Interface edits in a minibinder against a Fusarium EthD domain-containing protein

The binder covers a surface of the Fusarium EthD domain-containing protein where charged helical residues adjoin a hydrophobic patch formed by helix, loop and strand. The starting design, 75 residues long, meets it mainly through its third helix.

Target: MAQVLVVYPSGPSFDMDYYLKTHMPLVASKWGPLGLKNYKILNFQEGAPYQVQATLEWESVEVFDKAAANEVAKEIFGDIKNFYNGEPMLLKGPVVAHESVSSS

Starting design and first lead: SNSTLDFLINLAANEDFKNYKPPKWERNFLKDVMRSLIRKAFKEAESEEEKELIKEARKEFEEMFRRLDEEEKLQ

Here is the predicted structure of the unmutated complex.
């Protein structure tokens, strides 16, 4: 299992409505068939060095690498200018631990 | 079999990918993606013939990224 983090530095304008209603559905439609399992969107607290993060769940880093090199990724990355005036950071890696913590 | 090598060979032959001109942030990300795939292909390689094909694909991608970096400097 792997996660890909798409992180948007603070400062440039970010259109969250477009991101949630247009961009992320586009991502799901293009990368879903190629192995994207789910995503979560984090809206950072005011004052953080980053304003938004998408956490994308993938079966493996290799599956993501192939999807990122697929021609459909061109449409996904090319859409970023429609909601964000800066440059995102993309980070990826295998999940090496996932534990539930419960106290009831 | 070496499904990662098959993917790389098909990608290197793809004219749309060869003509793609991404911005610098995306290009740097793609370089990392390609290096990861090349490394995976070498781990999967079962013959010297496969290793030579991987080296050829790596050379093609490195030349593509070098060209794109040079084109950016001219802008």
């Amino acid at each position: 299992m792997a996660q890909v983090l798409v992180v948007y530095p603070s400062g440039p304008s970010f259109d969250m409505d477009y991101y949630l209603k247009t961009h992320m559905p586009l991502v799901a439609s293009k990368w879903g068939p190629l192995g994207l399992k789910n995503y979560k969107i984090l809206n950072f607290q005011e004052g953080a060095p980053y304003q938004v993060q998408a956490t994308l769940e993938w079966e493996s880093v290799e599956v993501f690498d192939k999807a990122a090199a697929n021609e459909v990724a061109k449409e996904i990355f090319g859409d970023i200018k429609n909601f964000y005036n800066g440059e995102p950071m993309l980070l990826k890696g295998p999940v090496v631990a996932h534990e539930s913590v419960s106290s009831s | 079999s070496n499904s990662t090598l098959d993917f790389l060979i098909n990608l290197a032959a793809n004219e749309d990918f060869k003509n793609y001109k991404p911005p610098k942030w995306e290009r740097n990300f793609l370089k990392d993606v390609m290096r990861s795939l090349i490394r995976k292909a070498f781990k999967e390689a079962e013959s010297e013939e496969e290793k030579e094909l991987i080296k050829e694909a790596r050379k093609e991608f490195e030349e593509m990224f070098r060209r794109l970096d040079e084109e950016e400097k001219l802008q």

All structures and binding changes are computed predictions, not measurements.

1. Alanine in place of binder Asp32 and histidine in place of Leu37 alter a salt bridge to target Lys92 and packing against Asp65. Their predicted effect is to weaken binding greatly. No reliable pose emerges, so the cause is unclear.

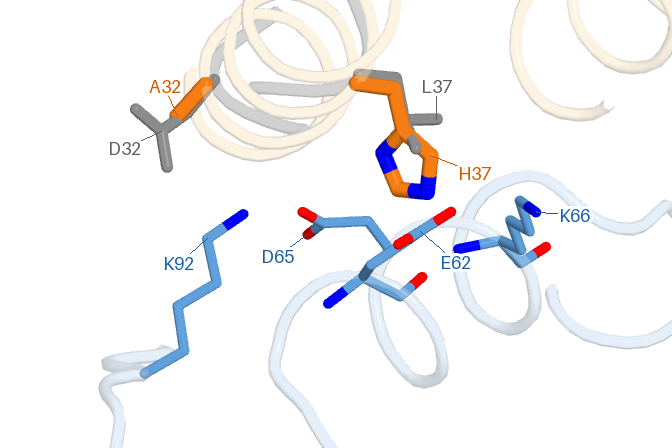
Ala32 and His37 (orange) overlaid on the earlier pose, with old side chains in gray and target Asp65 and Lys92 in blue. These views use one predicted model apiece and draw its polar contacts as dashes; only those that persist from model to model count as bonds in the text.

2. Alanine in place of binder Val33 shortens a side chain touching target Asp65 and Ala68. Modelled association is strongly disfavored relative to the current lead. Ala33 keeps only Asp65, and binder Trp25 and Phe29 lose target Leu90 and Phe64, respectively. Although other contacts form, valine may help seat this version of the helix.

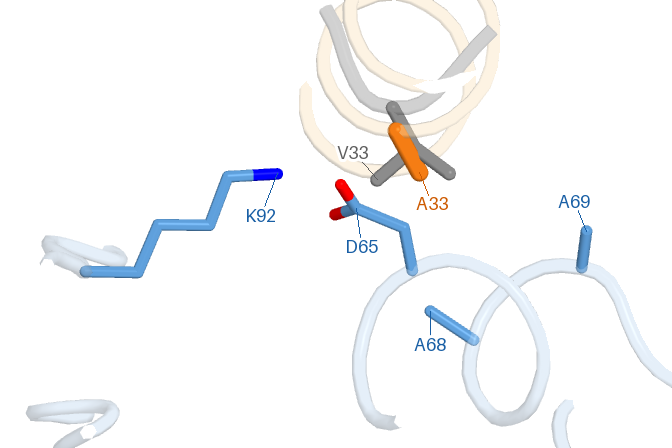
Alanine in place of Val33, near target Asp65 and Ala68.

3. This variant has aspartate in place of Phe7, methionine in place of Glu26 and tyrosine in place of Leu37. Phe7 touches target Lys66 and Ala69, while the other two meet Phe77 and Asp65. The edits render the binder far less potent in prediction. Without a dependable pose, the contacts offer no explanation.

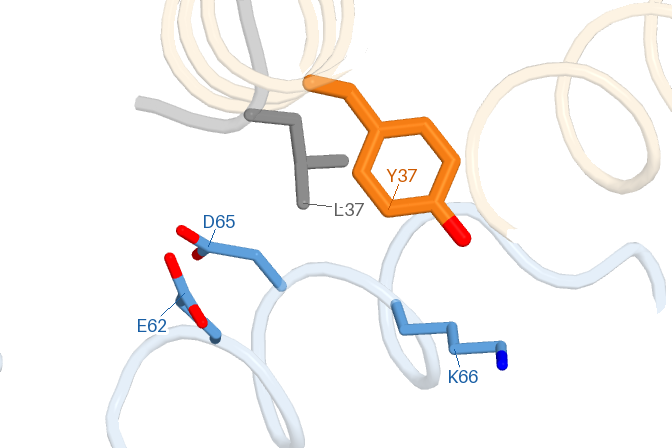
Tyrosine in place of Leu37, near target Glu62, Asp65 and Lys66.

4. Leucine goes in place of both Phe29 and Val33, and tyrosine in place of Leu30. On the target, Phe29 contacts Phe64, Ala68, Phe77 and Leu90, Val33 meets Asp65 and Ala68, and Leu30 grazes Ala68. Predicted binding is much weaker. Leu33 keeps valine's partners and Tyr30 reaches target Phe77, but Leu29 retains only Phe77 and Leu90, and binder Trp25 loses Leu90. Added bulk may shift the helix.

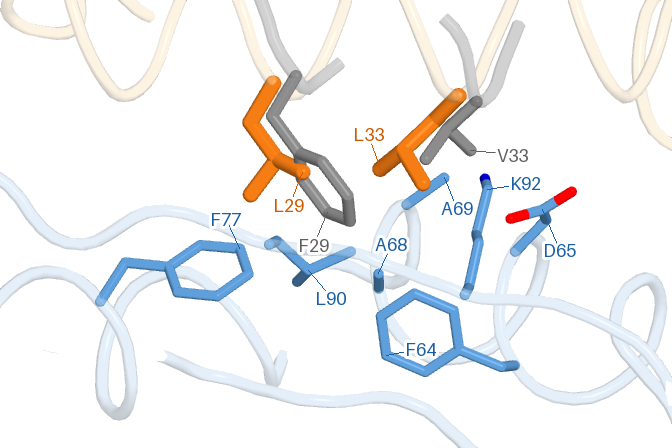
Leucine in place of Phe29 and Val33, near target Asp65, Ala68, Phe77 and Leu90.

5. Tryptophan in place of Tyr20, methionine in place of Glu26 and asparagine in place of Lys40 change the partners of target Lys74, Phe77 and Glu62, respectively. With these applied, binding is expected to be roughly maintained. Each position keeps its partner, though the Glu62 salt bridge disappears and binder Trp25 leaves Phe77. New packing of binder Phe17 against target Ala69 may compensate.

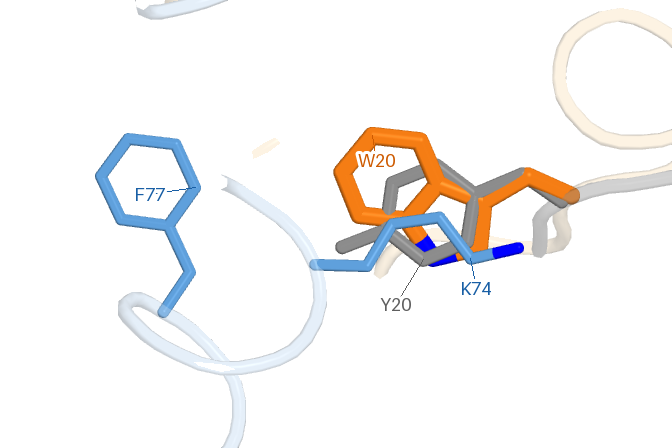
Tryptophan in place of Tyr20, near target Lys74 and Phe77.

6. Serine in place of Tyr20, valine in place of Phe29 and phenylalanine in place of Val33 alter contacts with target Lys74, the hydrophobic patch and Asp65. Their computed effect is to weaken binding sharply. The binder cannot be placed reliably, possibly because position 33 lacks room for a ring.

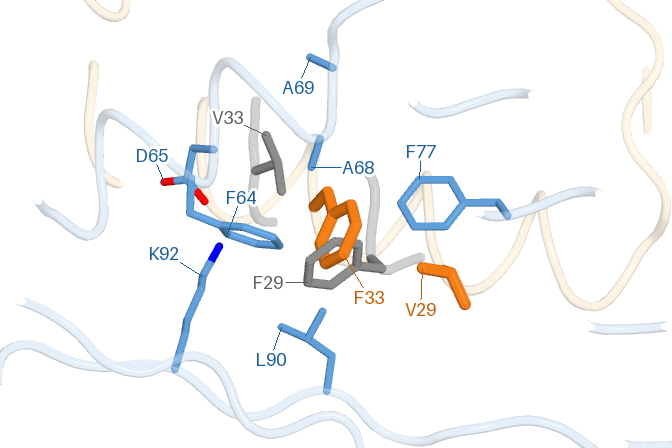
Valine in place of Phe29 and phenylalanine in place of Val33, near target Asp65, Ala68 and Leu90.

7. Arginine in place of binder Glu44 reverses a negative charge close to target Glu62. Predicted association is favored over the current lead, and the edit is carried forward. Arg44 takes over the Glu62 salt bridge from binder Lys40, and turning repulsion into attraction probably explains the gain.

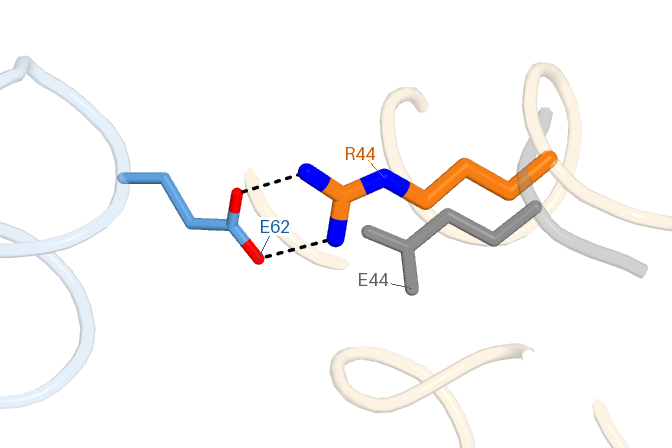
Arginine in place of Glu44, near target Glu62.

8. Isoleucine goes in place of both Phe29, on the target's hydrophobic patch, and binder Met64, a fourth-helix residue without steady target contact. The pair renders the binder more potent in prediction, and both edits are kept. Ile29 touches only target Leu90, and binder Val33 loses Ala68. These sparser contacts do not explain the gain, and neither edit is tested alone.

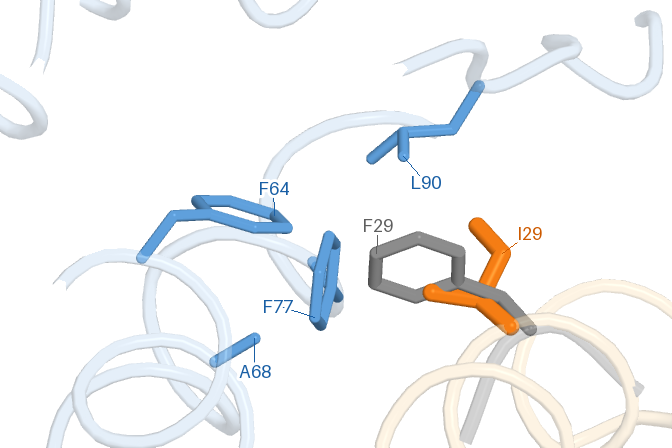
Isoleucine in place of Phe29, near target Phe64, Ala68, Phe77 and Leu90.

9. This variant has leucine in place of Trp25, which lies against target Phe77, Ile80, Glu87 and Pro88, and isoleucine in place of Lys40, which touches Glu62. Modelled binding is weaker. Ile40 keeps Glu62, but Leu25 holds only Ile80 and Pro88, suggesting that it covers too little surface. Binder Ile29 trades target Leu90 for Phe77, and binder Asp16 loses a backbone hydrogen bond to Lys74.

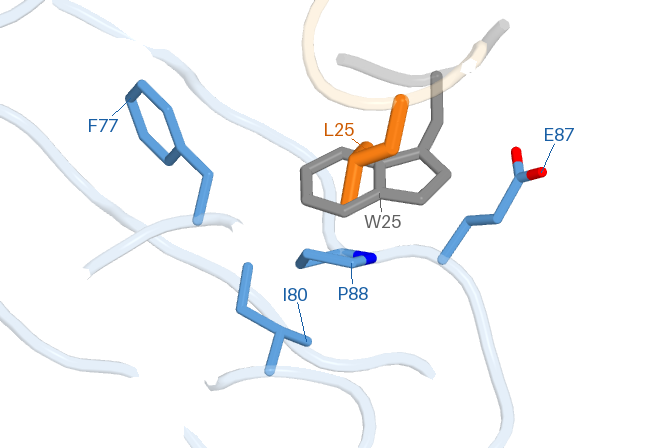
Leucine in place of Trp25, near target Phe77, Ile80, Glu87 and Pro88.

10. Isoleucine in place of Glu26 and valine in place of Lys40 change residues touching target Phe77 and Glu62; alanine in place of binder Leu68 changes one without steady contact. With these applied, binding is expected to be enhanced, and the variant becomes the current lead. Ile26 rests against Phe77 as binder Trp25 leaves it, and Val40 only grazes Glu62. A nonpolar neighbor plausibly suits the Phe77 ring better than glutamate, though no edit is isolated.

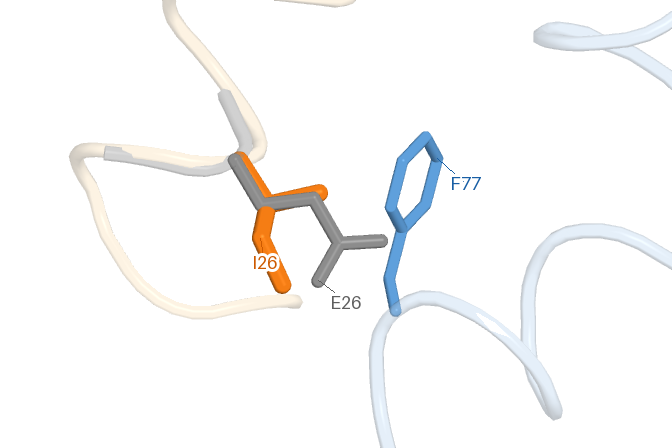
Isoleucine in place of Glu26, near target Phe77.

11. Alanine goes in place of both Val33, now touching only target Asp65, and binder Leu74, which has no lasting target contact. The predicted effect is to leave binding about as it is, so the lead stands. Ala33 keeps Asp65, and binder Leu37 gains target Glu62. Alanine may cost less than in variant 2 because valine's Ala68 contact is already gone.

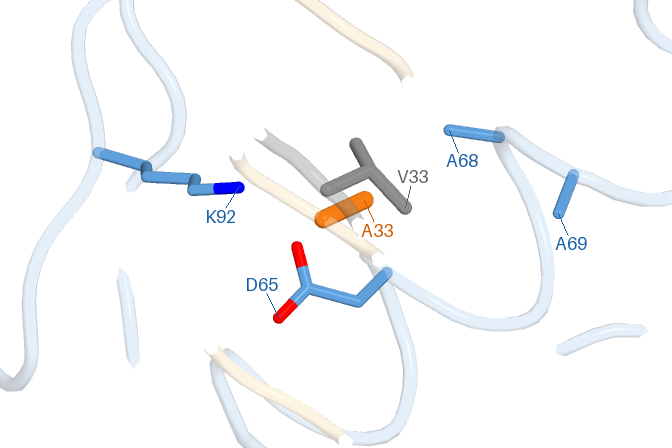
Alanine in place of Val33, near target Asp65 and Ala68.

12. This variant has aspartate in place of Phe7, asparagine in place of Trp25 and phenylalanine in place of Leu30. On the target, Phe7 covers Lys66 and Ala69, Trp25 covers Ile80, Glu87 and Pro88, and Leu30 brushes Ala68 and Ala69. Computed association is disfavored relative to the current lead. Asp7 forms a salt bridge with Lys66, Asn25 touches Glu87 and hydrogen-bonds to the target's Gly86 backbone, and Phe30 finds no steady partner. The polar contacts apparently cannot replace aromatic packing.

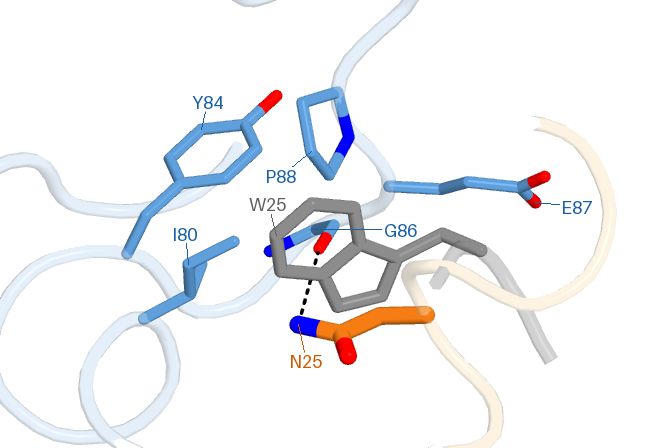
Asparagine in place of Trp25, near target Gly86 and Glu87, with the old binder overlaid on the new pose.

13. Serine in place of Asp32 and alanine in place of Val33 change the partners of target Lys92 and Asp65; threonine in place of Ile54 lies outside the interface. The edits render the binder neither clearly more nor less potent in prediction, and are not kept. Ala33 retains Asp65, and Ser32 hydrogen-bonds to Lys92, perhaps standing in for the salt bridge.

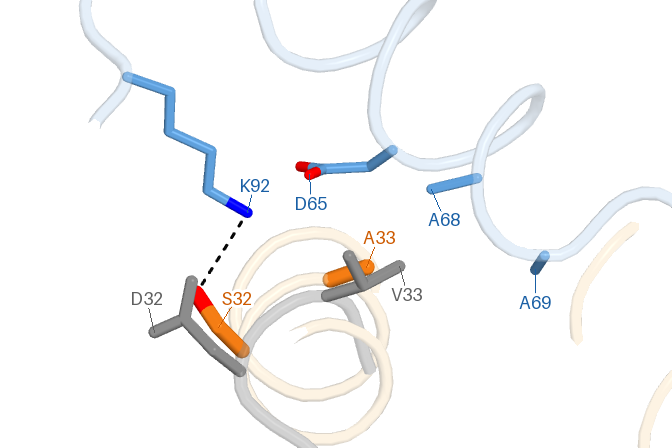
Serine in place of Asp32 and alanine in place of Val33, near target Asp65 and Lys92.

14. Valine in place of Phe7, methionine in place of Asp16 and tyrosine in place of Trp25 alter contacts around target Lys66, Lys74 and Ile80, respectively. Predicted binding is weaker. Val7 loses target Ala69, Tyr25 loses Ile80, and Met16 lacks the backbone hydrogen bond to Lys74. These losses may outweigh removing a negative charge near target Glu71.

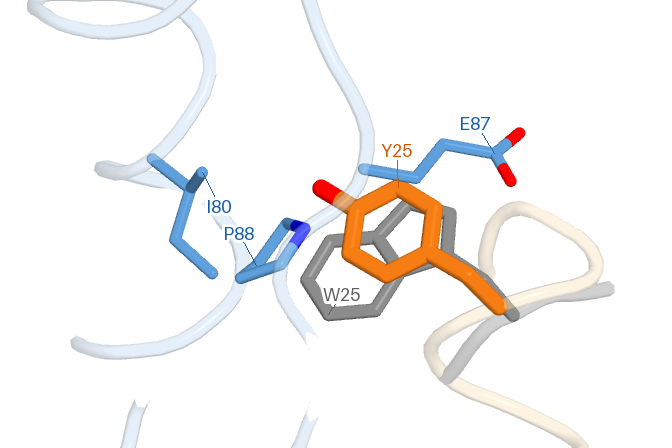
Tyrosine in place of Trp25, near target Ile80, Glu87 and Pro88.

15. Arginine goes in place of Trp25, which touches target Ile80, Glu87 and Pro88, and tyrosine in place of Ile29, which touches Leu90. With these applied, binding is expected to be greatly reduced. Both keep their partners, Arg25 adds hydrogen bonds to the backbone of target Tyr84 and Gly86, and Tyr29 adds Met89. Binder Ser36 loses its hydrogen bond to target Asp65, but the contacts hardly explain so large a drop.

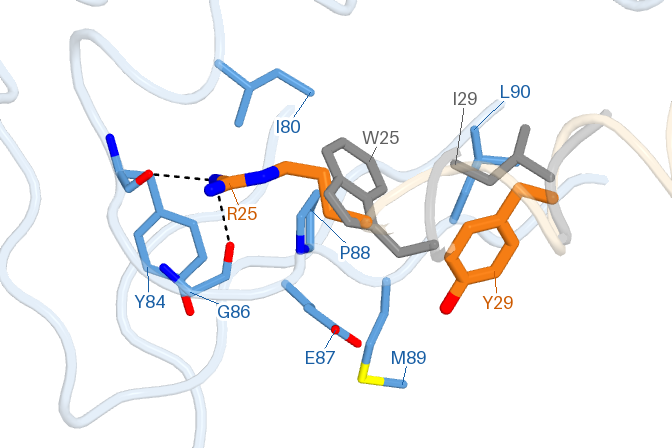
Arginine in place of Trp25 and tyrosine in place of Ile29, near target Tyr84, Gly86, Met89 and Leu90.

16. Tyrosine in place of binder Lys21 changes a loop residue without steady target contact. Its modelled effect is to leave binding essentially as it is, and the lead stands. Tyr21 likewise finds no partner, which probably explains the result.

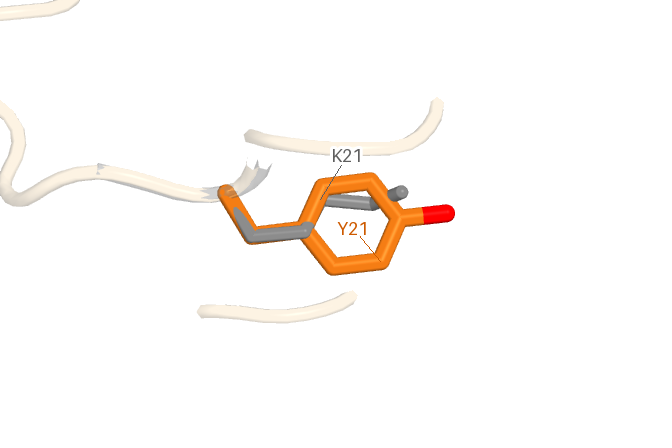
Tyrosine in place of Lys21, with no target residue nearby.

17. Tyrosine in place of binder Val33 enlarges a side chain resting against target Asp65. Predicted association is strongly disfavored relative to the current lead. No trustworthy pose results, suggesting that the ring does not fit against the target helix.

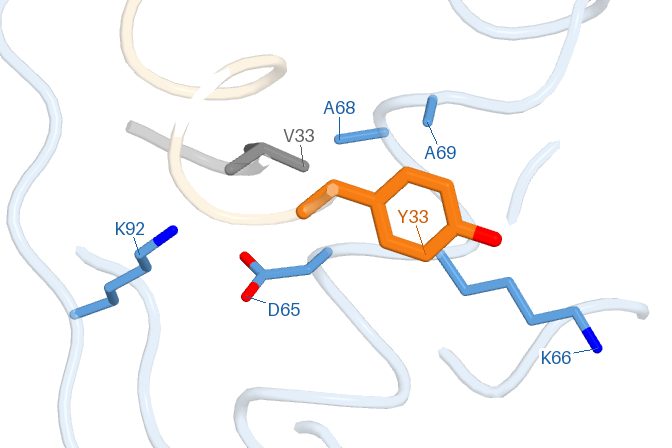
Tyrosine in place of Val33, near target Asp65, Ala68 and Ala69.

18. Valine in place of Ile38 and arginine in place of Lys51 change binder residues with no lasting target contact. The edits render the binder about equally potent in prediction, and are not kept. Neither new residue engages the target, the likely reason for so little change.

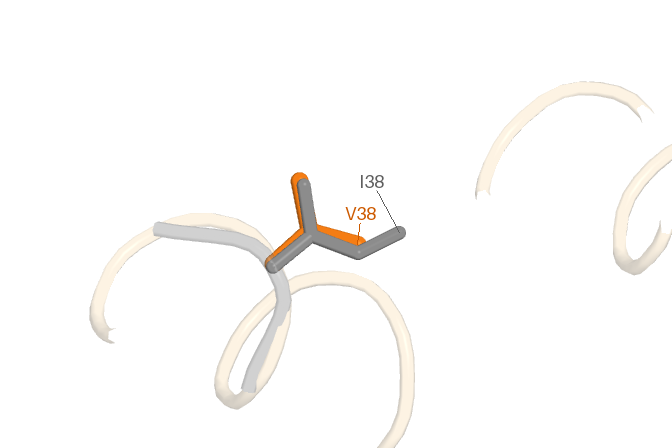
Valine in place of Ile38, with no target residue nearby.

The best design is variant 10, predicted to bind far better than the start. It carries the new residues Ile26, Ile29, Val40, Arg44, Ile64 and Ala68.

Final design: SNSTLDFLINLAANEDFKNYKPPKWIRNILKDVMRSLIRVAFKRAESEEEKELIKEARKEFEEIFRRADEEEKLQ

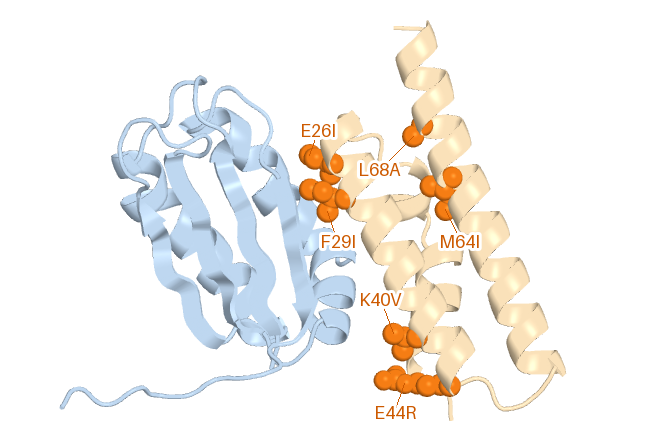
The final complex, with the target pale blue, the binder pale orange and the changed side chains as orange spheres.

The predictions favor a third helix that offers nonpolar side chains to the target's hydrophobic patch: Trp25 against target Ile80, Glu87 and Pro88, Ile26 against Phe77, and Ile29 against Leu90. Along the same helix, they favor Arg44 opposite target Glu62, the only gain traced to a single edit, a compact residue at 33, and aspartate or serine at 32 for target Lys92. Binder Ser36 and Leu37 meet target Asp65, while binder Phe7 covers Lys66 and Ala69.

The clearest things to avoid are an aromatic ring at binder position 33 and a negative charge at 44. Every variant replacing binder Phe7, Trp25, Leu30 or Leu37 is also predicted to bind less well, although each includes other edits.